# A nanobody against a RelE/ParE family toxin

The target was a type II toxin-antitoxin system toxin of the RelE/ParE family, from Pseudomonadota.

Target sequence: MSVFKTKLFHDWQKKEDIPDKSLCSAIDEMSRGLIDANLGGGLVKKRIARPGAGKSSGFRTLLATNKNDKWFFVYGFAKNDRDNIENQEIQALKKLAAVLLGMDVIAINKLLADKELKEICKYEK

Starting nanobody: QVQLQESGGGLVQPGGSLRLSCAASGSNLSRGIVGWYRQPPGKQREWVATIMFFGIPVYADSVKGRFAISRDNAKNTVYLQMNDLKPEDTAVYYCNALQPGSGSWGQGTQVTVSS

Modelled complex:
């Protein structure tokens, strides 16, 4: 199982000070079927609790996935910053999801080398 | 918050070309997903093209081979080069930027393809 994050997501994650551990816990939950919404086109939504933020709302993340061996964190927002994502924005993320899920190993490795993707949640087997 | 300004629309004959610009202020488009959409007269807004932050463009079938989306990070601007224009390309063209934590629309620019 391979878990990636895009640079777009990473920039947001860094700004919001979200640890990779929280992302990896969310992957574990989603691999067991605990997905907050299926948006179609390989795009899913998952909530992540805001650690140590007092009474603030948590985070919303969007992932591209085949719900098996490929998981890409592609977007995120804090509930405090916006209530939801617009339909046009969902359609843009579905285009991104289709591109990412259609990539072969060579294309993925190029994006990793270019630092447009970063692999996370690597576990020993 | 990002503010977007489209420009470059106008009247052009069939077979002609136009280049639309989507200039951003308030934030950097290089970290975003930028798309062009259009609203033909009396129709709903439809997707035209998108450029990913890693530079891969995707196009609607109706514009493939005729339109090219590109990004100039130094000018914080995304372009839509429209070649071999047809009357059905007549529409108000909008850009949308999806950036970390937010999304924005421009006000639109009119493209009219008529003899």
């Amino acid at each position: 199982m391979s878990v990636f994050k895009t640079k777009l997501f990473h920039d947001w994650q860094k700004k919001e000070d979200i640890p990779d551990k929280s992302l990896c816990s969310a992957i574990d939950e989603m691999s067991r079927g605990l997905i907050d919404a299926n948006l179609g086109g390989g795009l899913v939504k998952k909530r992540i609790a805001r650690p140590g933020a007092g009474k603030s709302s948590g985070f919303r993340t969007l992932l591209a996935t085949n719900k098996n061996d490929k998981w890409f964190f592609v977007y995120g927002f804090a509930k405090n910053d916006r209530d939801n994502i617009e339909n046009q924005e969902i359609q843009a993320l579905k285009k991104l999801a289709a591109v990412l899920l259609g990539m072969d190993v060579i294309a993925i490795n190029k994006l990793l080398a270019d630092k447009e993707l970063k692999e996370i949640c690597k576990y020993e087997k | 918050q990002v503010q977007l300004q489209e420009s470059g629309g106008g009247l052009v004959q069939p077979g002609g070309s136009l280049r639309l610009s989507c200039a951003a202020s308030g934030s950097n488009l290089s970290r975003g997903i930028v798309g062009w959409y259009r609203q033909p007269p009396g129709k709903q807004r439809e997707w035209v093209a998108t450029i990913m932050f890693f530079g891969i463009p995707v196009y609607a079938d109706s514009v493939k081979g005729r339109f090219a989306i590109s990004r100039d990070n130094a000018k914080n601007t995304v372009y839509l080069q429209m070649n071999d224009l047809k009357p059905e390309d007549t529409a108000v063209y909008y850009c949308n930027a999806l950036q970390p934590g937010s999304g924005s629309w421009g006000q639109g620019t009119q493209v009219t393809v008529s003899s």

Numbering runs sequentially along each chain rather than following an antibody scheme. All structures and effects here come from computational prediction, not from measurement.

The starting nanobody rested its CDR2 residues M52, F53, F54 and I56 against a largely hydrophobic target patch that included L96, V99, L100 and L111. In CDR1, R31 met target D11, and I33 met target L8 and L96. In CDR3, L98 lay against target Y75, E89 and L93, while the backbones of Q99, G101 and S102 hydrogen-bonded to that same tyrosine. Framework residues Y37, W47 and W105 reached target E86, Q88 and K95.

Each mutant was built on and compared with the incumbent, the best design so far. Swaps always refer to nanobody residues.

## CDR3 and the surface around target Y75

The first mutant combined R31E, L98N, S102D and G103S, and was predicted to bind far worse. The model could not place it reliably. Polar asparagine may have been a poor substitute for L98 against target Y75 and L93, and E31 put an acid where arginine had met target D11.

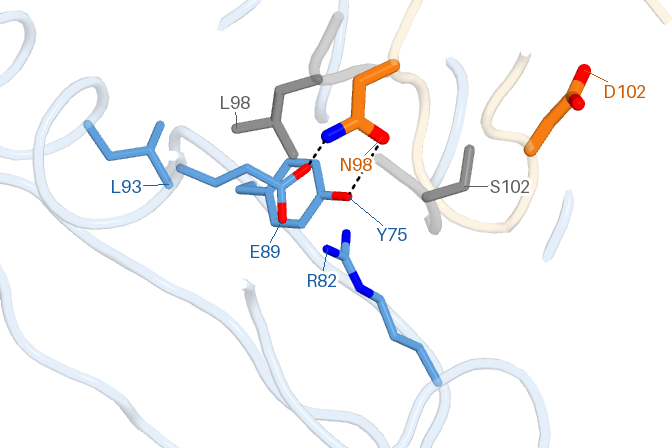
L98N and S102D near target Y75, R82, E89 and L93, with old side chains gray, new ones orange and target residues blue. Dashes in these pictures mark polar contacts in a single prediction; only those that persist from model to model count as bonds in the text.

With V58Y and G101E, computed binding went down. Y58 made fuller contact with target K95 and V99, and E101 formed a salt bridge with target K15. However, the backbone bond from position 101 to target Y75 disappeared, as did the contact between nanobody F54 and target L100. These losses may have outweighed the gains.

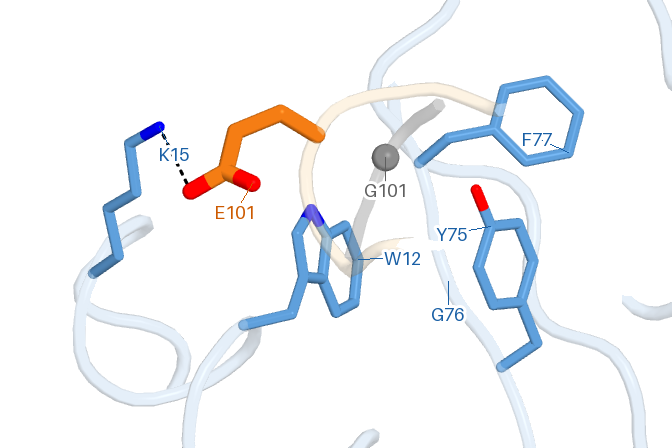
G101E with target W12, K15, Y75, G76 and F77.

Together, R31L, M52D, L98K and G101T were expected to hurt badly. No dependable complex emerged. One plausible cost was placing charges at 52 and 98, where nonpolar side chains had covered target L96 and L93.

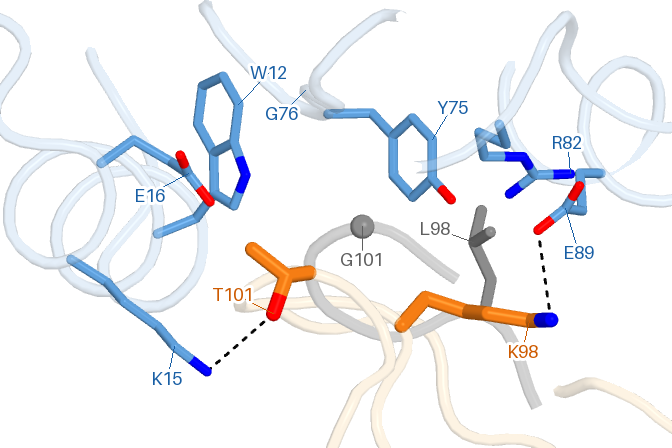
L98K and G101T near target Y75, R82 and E89.

Computed binding also fell sharply for I33A, L98V, G101Y and S104T, leaving the binding mode unresolved. Alanine and valine kept positions 33 and 98 nonpolar but shortened them, perhaps too much to reach the target's leucines.

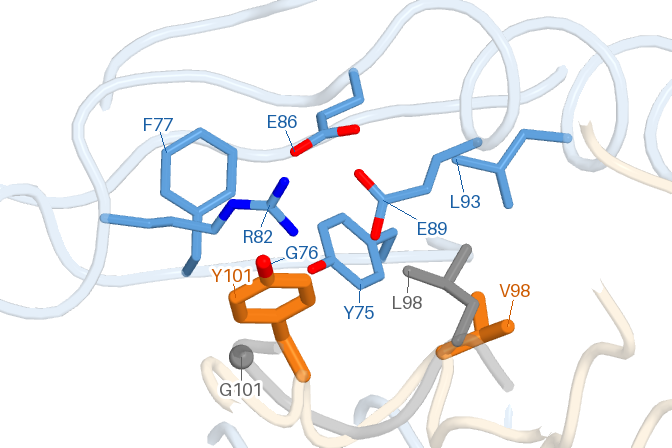
G101Y and L98V near target Y75, F77, E89 and L93.

G32W, L98R and G103H were predicted to be very harmful, again with no trustworthy placement. Both glycines had only grazed the target, and the rings replacing them may have needed more room. Losing L98 was another possible cause.

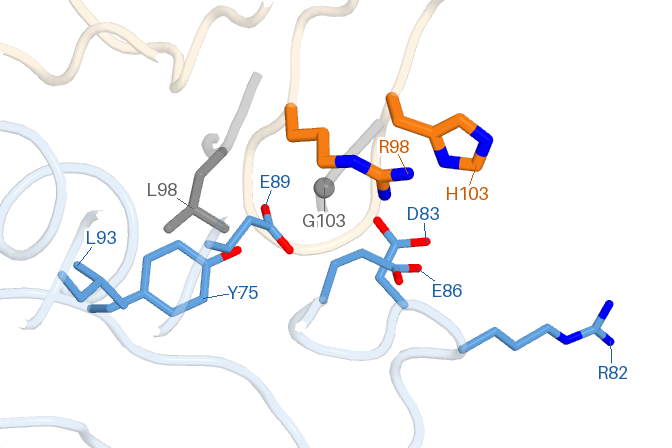
L98R and G103H near target Y75, R82, E86 and E89.

The mutant carrying V58W and G101S was predicted to bind worse. W58 leaned on target V99, while S101 traded its bond to target Y75 for hydrogen bonds to target W12, G76, A78 and D81. Nanobody F53 lost target L8, and F54 exchanged target E116 for M103. The new polar contacts looked attractive, and the contacts alone did not explain the decline.

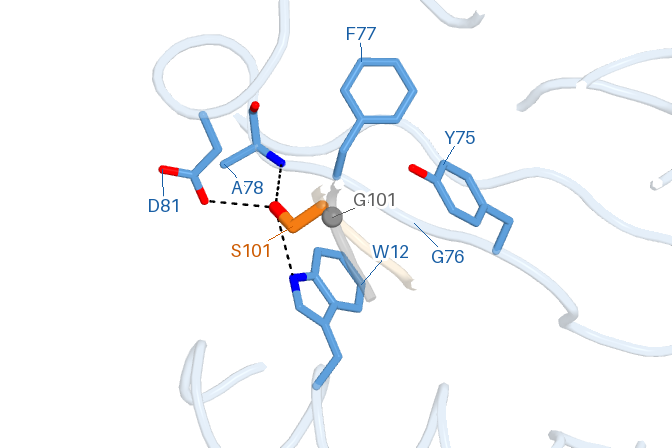
G101S with target W12, Y75, G76, A78 and D81.

F53I, G101S and G103D sent computed binding steeply down, with no convincing complex. The swaps removed a ring from target T6, L8 and L96 and introduced an acid near target E89, where repulsion was possible.

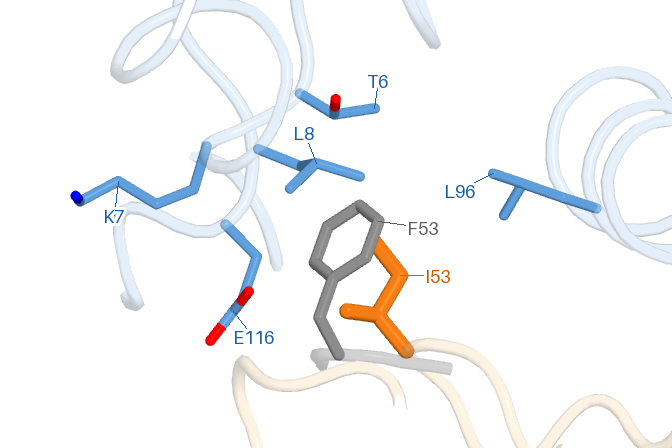
F53I near target T6, L8 and L96.

L98N, P100S, G101H and G103D were likewise expected to hurt greatly, and the orientation became uncertain. Replacing a proline and both glycines may have reshaped CDR3, while the leucine facing target Y75 was lost too. The starting design remained the incumbent.

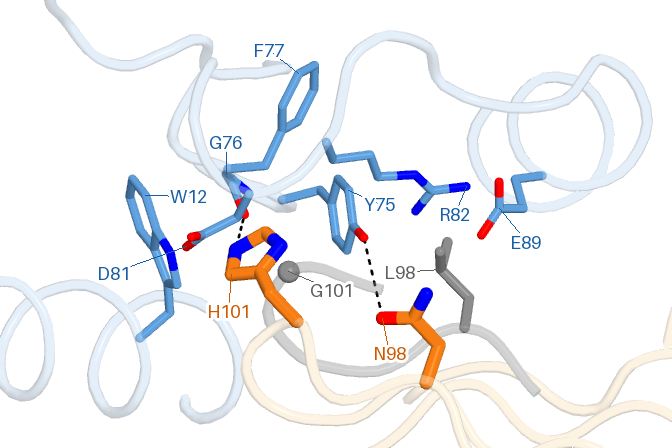
G101H and L98N near target W12, Y75 and E89.

R31K with S102R was predicted to bind better and became the incumbent. K31 only brushed target L8 and D11, and R102 kept the backbone bond to target Y75, which required no particular side chain. Neither contact accounted for the gain.

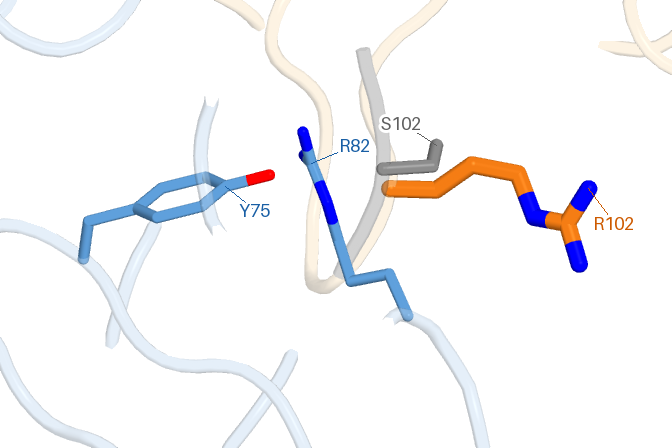
S102R with target Y75 and R82.

## CDR2, CDR3 and the target helices

For I56V, P100S and G103R, computed binding dropped a long way. P100 had rested against target L8, D11 and W12, whereas the other two positions had made only glancing contact. Without a reliable structure, the loss could not be assigned to any one swap.

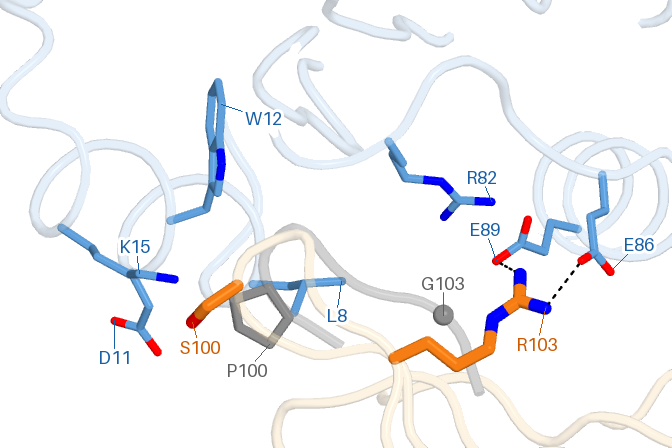
P100S and G103R near target L8, W12, E86 and E89.

M52I, F53S and P100S were predicted to be harmful. I52 still covered target L96, but S53 gave up the ring's contacts with target T6, L8 and L96, and S100 only skimmed the helix that proline had touched. Nanobody I33 also lost target L96, and F54 lost target V99, suggesting looser hydrophobic packing overall.

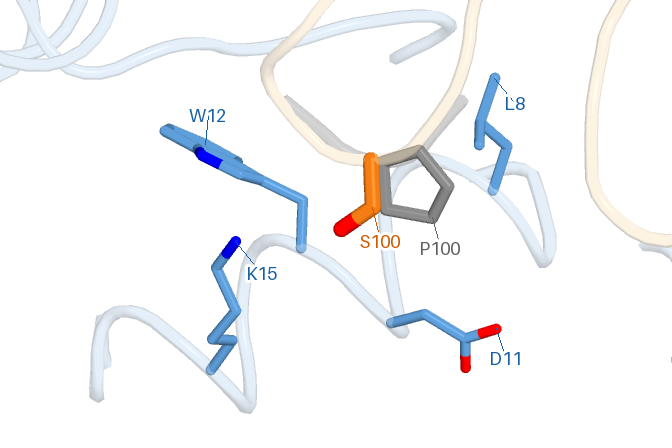
P100S with target L8, D11, W12 and K15.

The combination of M52V, F53S, P57A and G103R was expected to help, and all these swaps were carried forward. R103 formed salt bridges with target E86 and E89, matching a positive side chain to an acidic patch. V52 retained target L96, S53 hydrogen-bonded to target E116, and A57 made no steady contact. Framework D61 also paired with target K95. Since F53S and G103R had each appeared in losing mutants, their value probably depended on the accompanying residues.

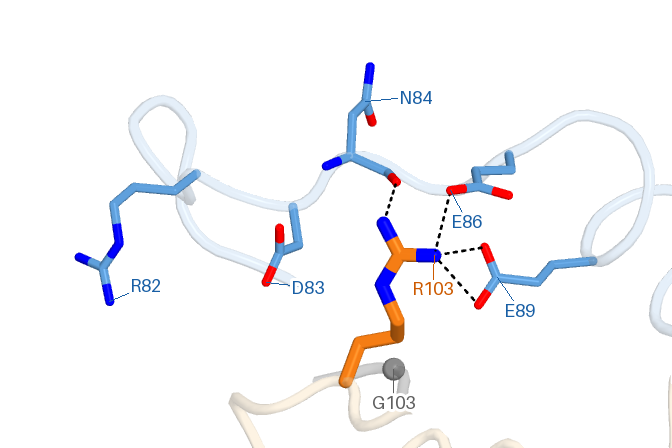
G103R with target R82, D83, N84, E86 and E89.

## CDR1, CDR2 and the patch around target L96

L29V, K31R, F54L and Q99E were predicted to be harmless but no improvement, so the incumbent stayed. The nanobody shifted, R31 paired with target E116, and L54 added target L96 to the phenylalanine's contacts. Meanwhile, E99 lost the backbone bond to target Y75, and framework Y37 left target Q88 and E89. Gains and losses may have cancelled.

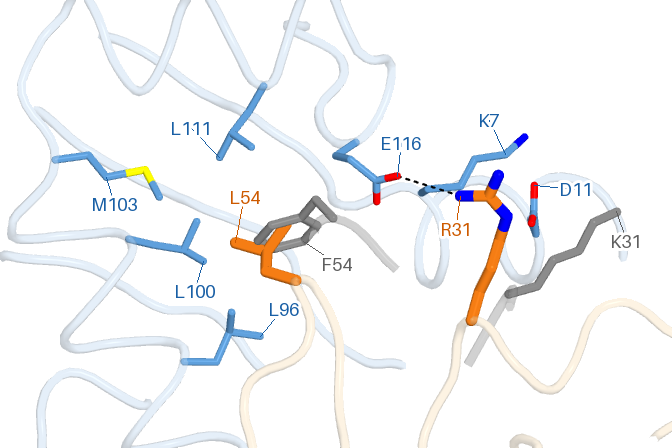
F54L and K31R with target K7, L96, L100, L111 and E116.

Computed binding went up with G32M, F54L and I56V, which gave a new incumbent. The nanobody again shifted on the target. L54 lay against target L96, L100, L111 and E116, while V56 spanned target K95, L96 and V99. The smaller nonpolar side chains may have let this version of CDR2 settle closer. M32 scarcely reached target L8, but neighboring K31 gained a salt bridge with target D11.

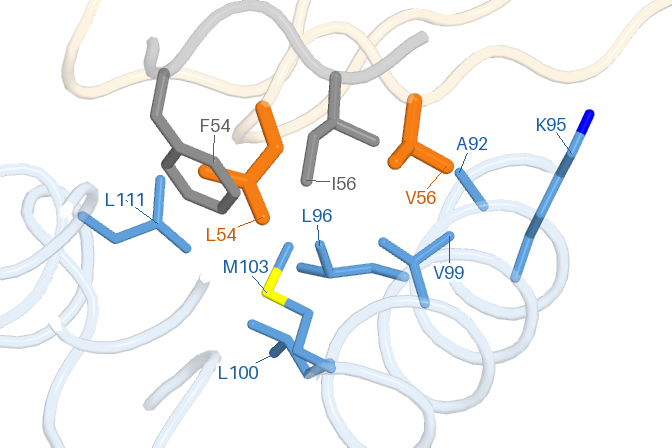
F54L and I56V with target K95, L96, V99, L100 and L111.

T50D, S53W, L54Y and P100D were predicted to bind far worse, with no credible placement. Large rings at 53 and 54 may have crowded the repositioned loop near target L96. D100 also brought a charge to where proline now lay among target W12, Y75 and F77.

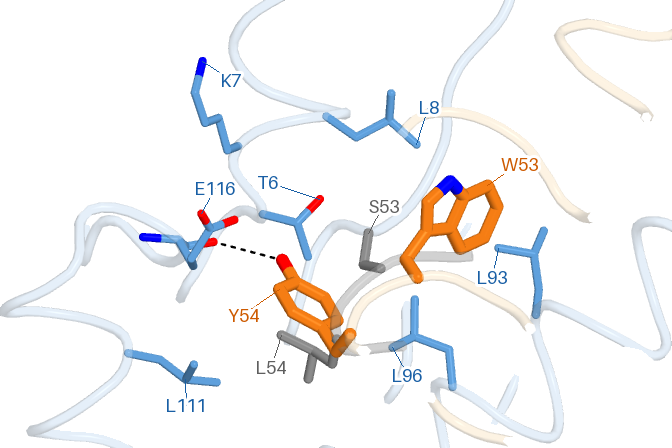
L54Y and S53W near target L8, L96, L111 and E116.

L29V, S30T, V58S and P100S were predicted to be helpful and were kept. V29 stayed clear of the target, and T30 grazed target K7 and L8. S58 retained target A92 and K95, while S100 left the target's aromatic cluster for K15. Nanobody T50 gained target A92, V52 gained target L93, and G101 formed a backbone hydrogen bond with target D83, although K31 lost its salt bridge. P100S had previously appeared only in losing mutants, so its effect may have depended on the remodelled interface.

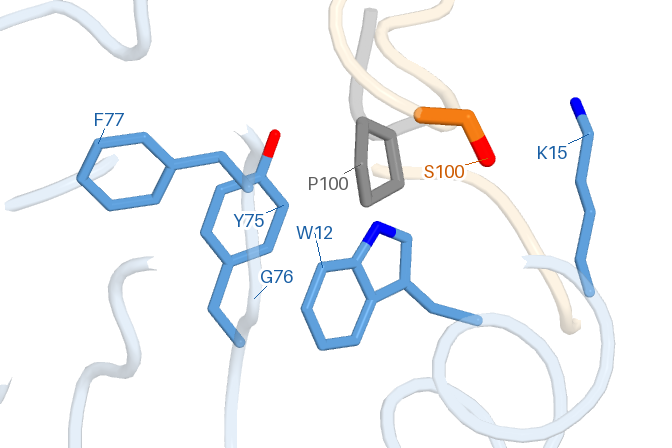
P100S with target W12, K15, Y75, G76 and F77.

## The complete interface

This last mutant was the best overall. It was predicted to bind far better than the start, with a confidently modelled interface.

Final nanobody: QVQLQESGGGLVQPGGSLRLSCAASGSNVTKMIVGWYRQPPGKQREWVATIVSLGVASYADSVKGRFAISRDNAKNTVYLQMNDLKPEDTAVYYCNALQSGRRSWGQGTQVTVSS

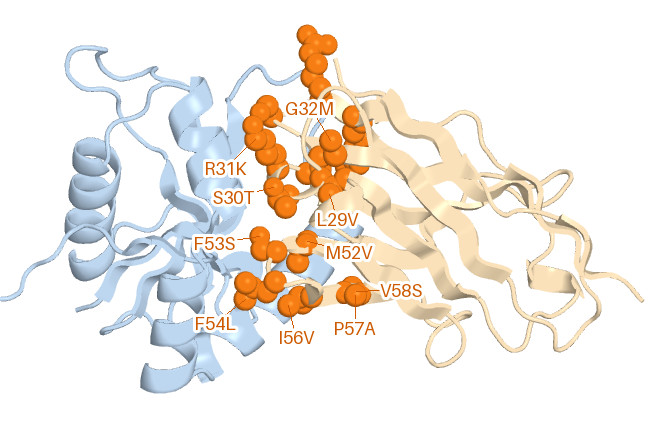
The final complex, with the target pale blue, the nanobody pale orange and side chains that differ from the start as orange spheres.

## What the predictions favor

Because swaps always came in groups, these preferences are inferences. The target's hydrophobic patch, from A92 and L93 through L96, V99, L100 and L111, favored compact nonpolar side chains in CDR2: V52, L54 and V56, flanked by small residues at 53 and 58. The target's acids favored positive partners, with nanobody R103 bridging target E86 and E89 and nanobody K31 lying against target D11. Nanobody I33 covered target Y75 and E89, while framework Y37 and W47 held target Q88.

The predictions also favored keeping nanobody L98, finally against target I85 and E89, and G101, whose backbone met target D83. Every mutant that replaced either was predicted to bind worse. Aromatic rings at nanobody position 58 and acids at 31, 52 or 103 appeared only in losing mutants, making them the choices to avoid.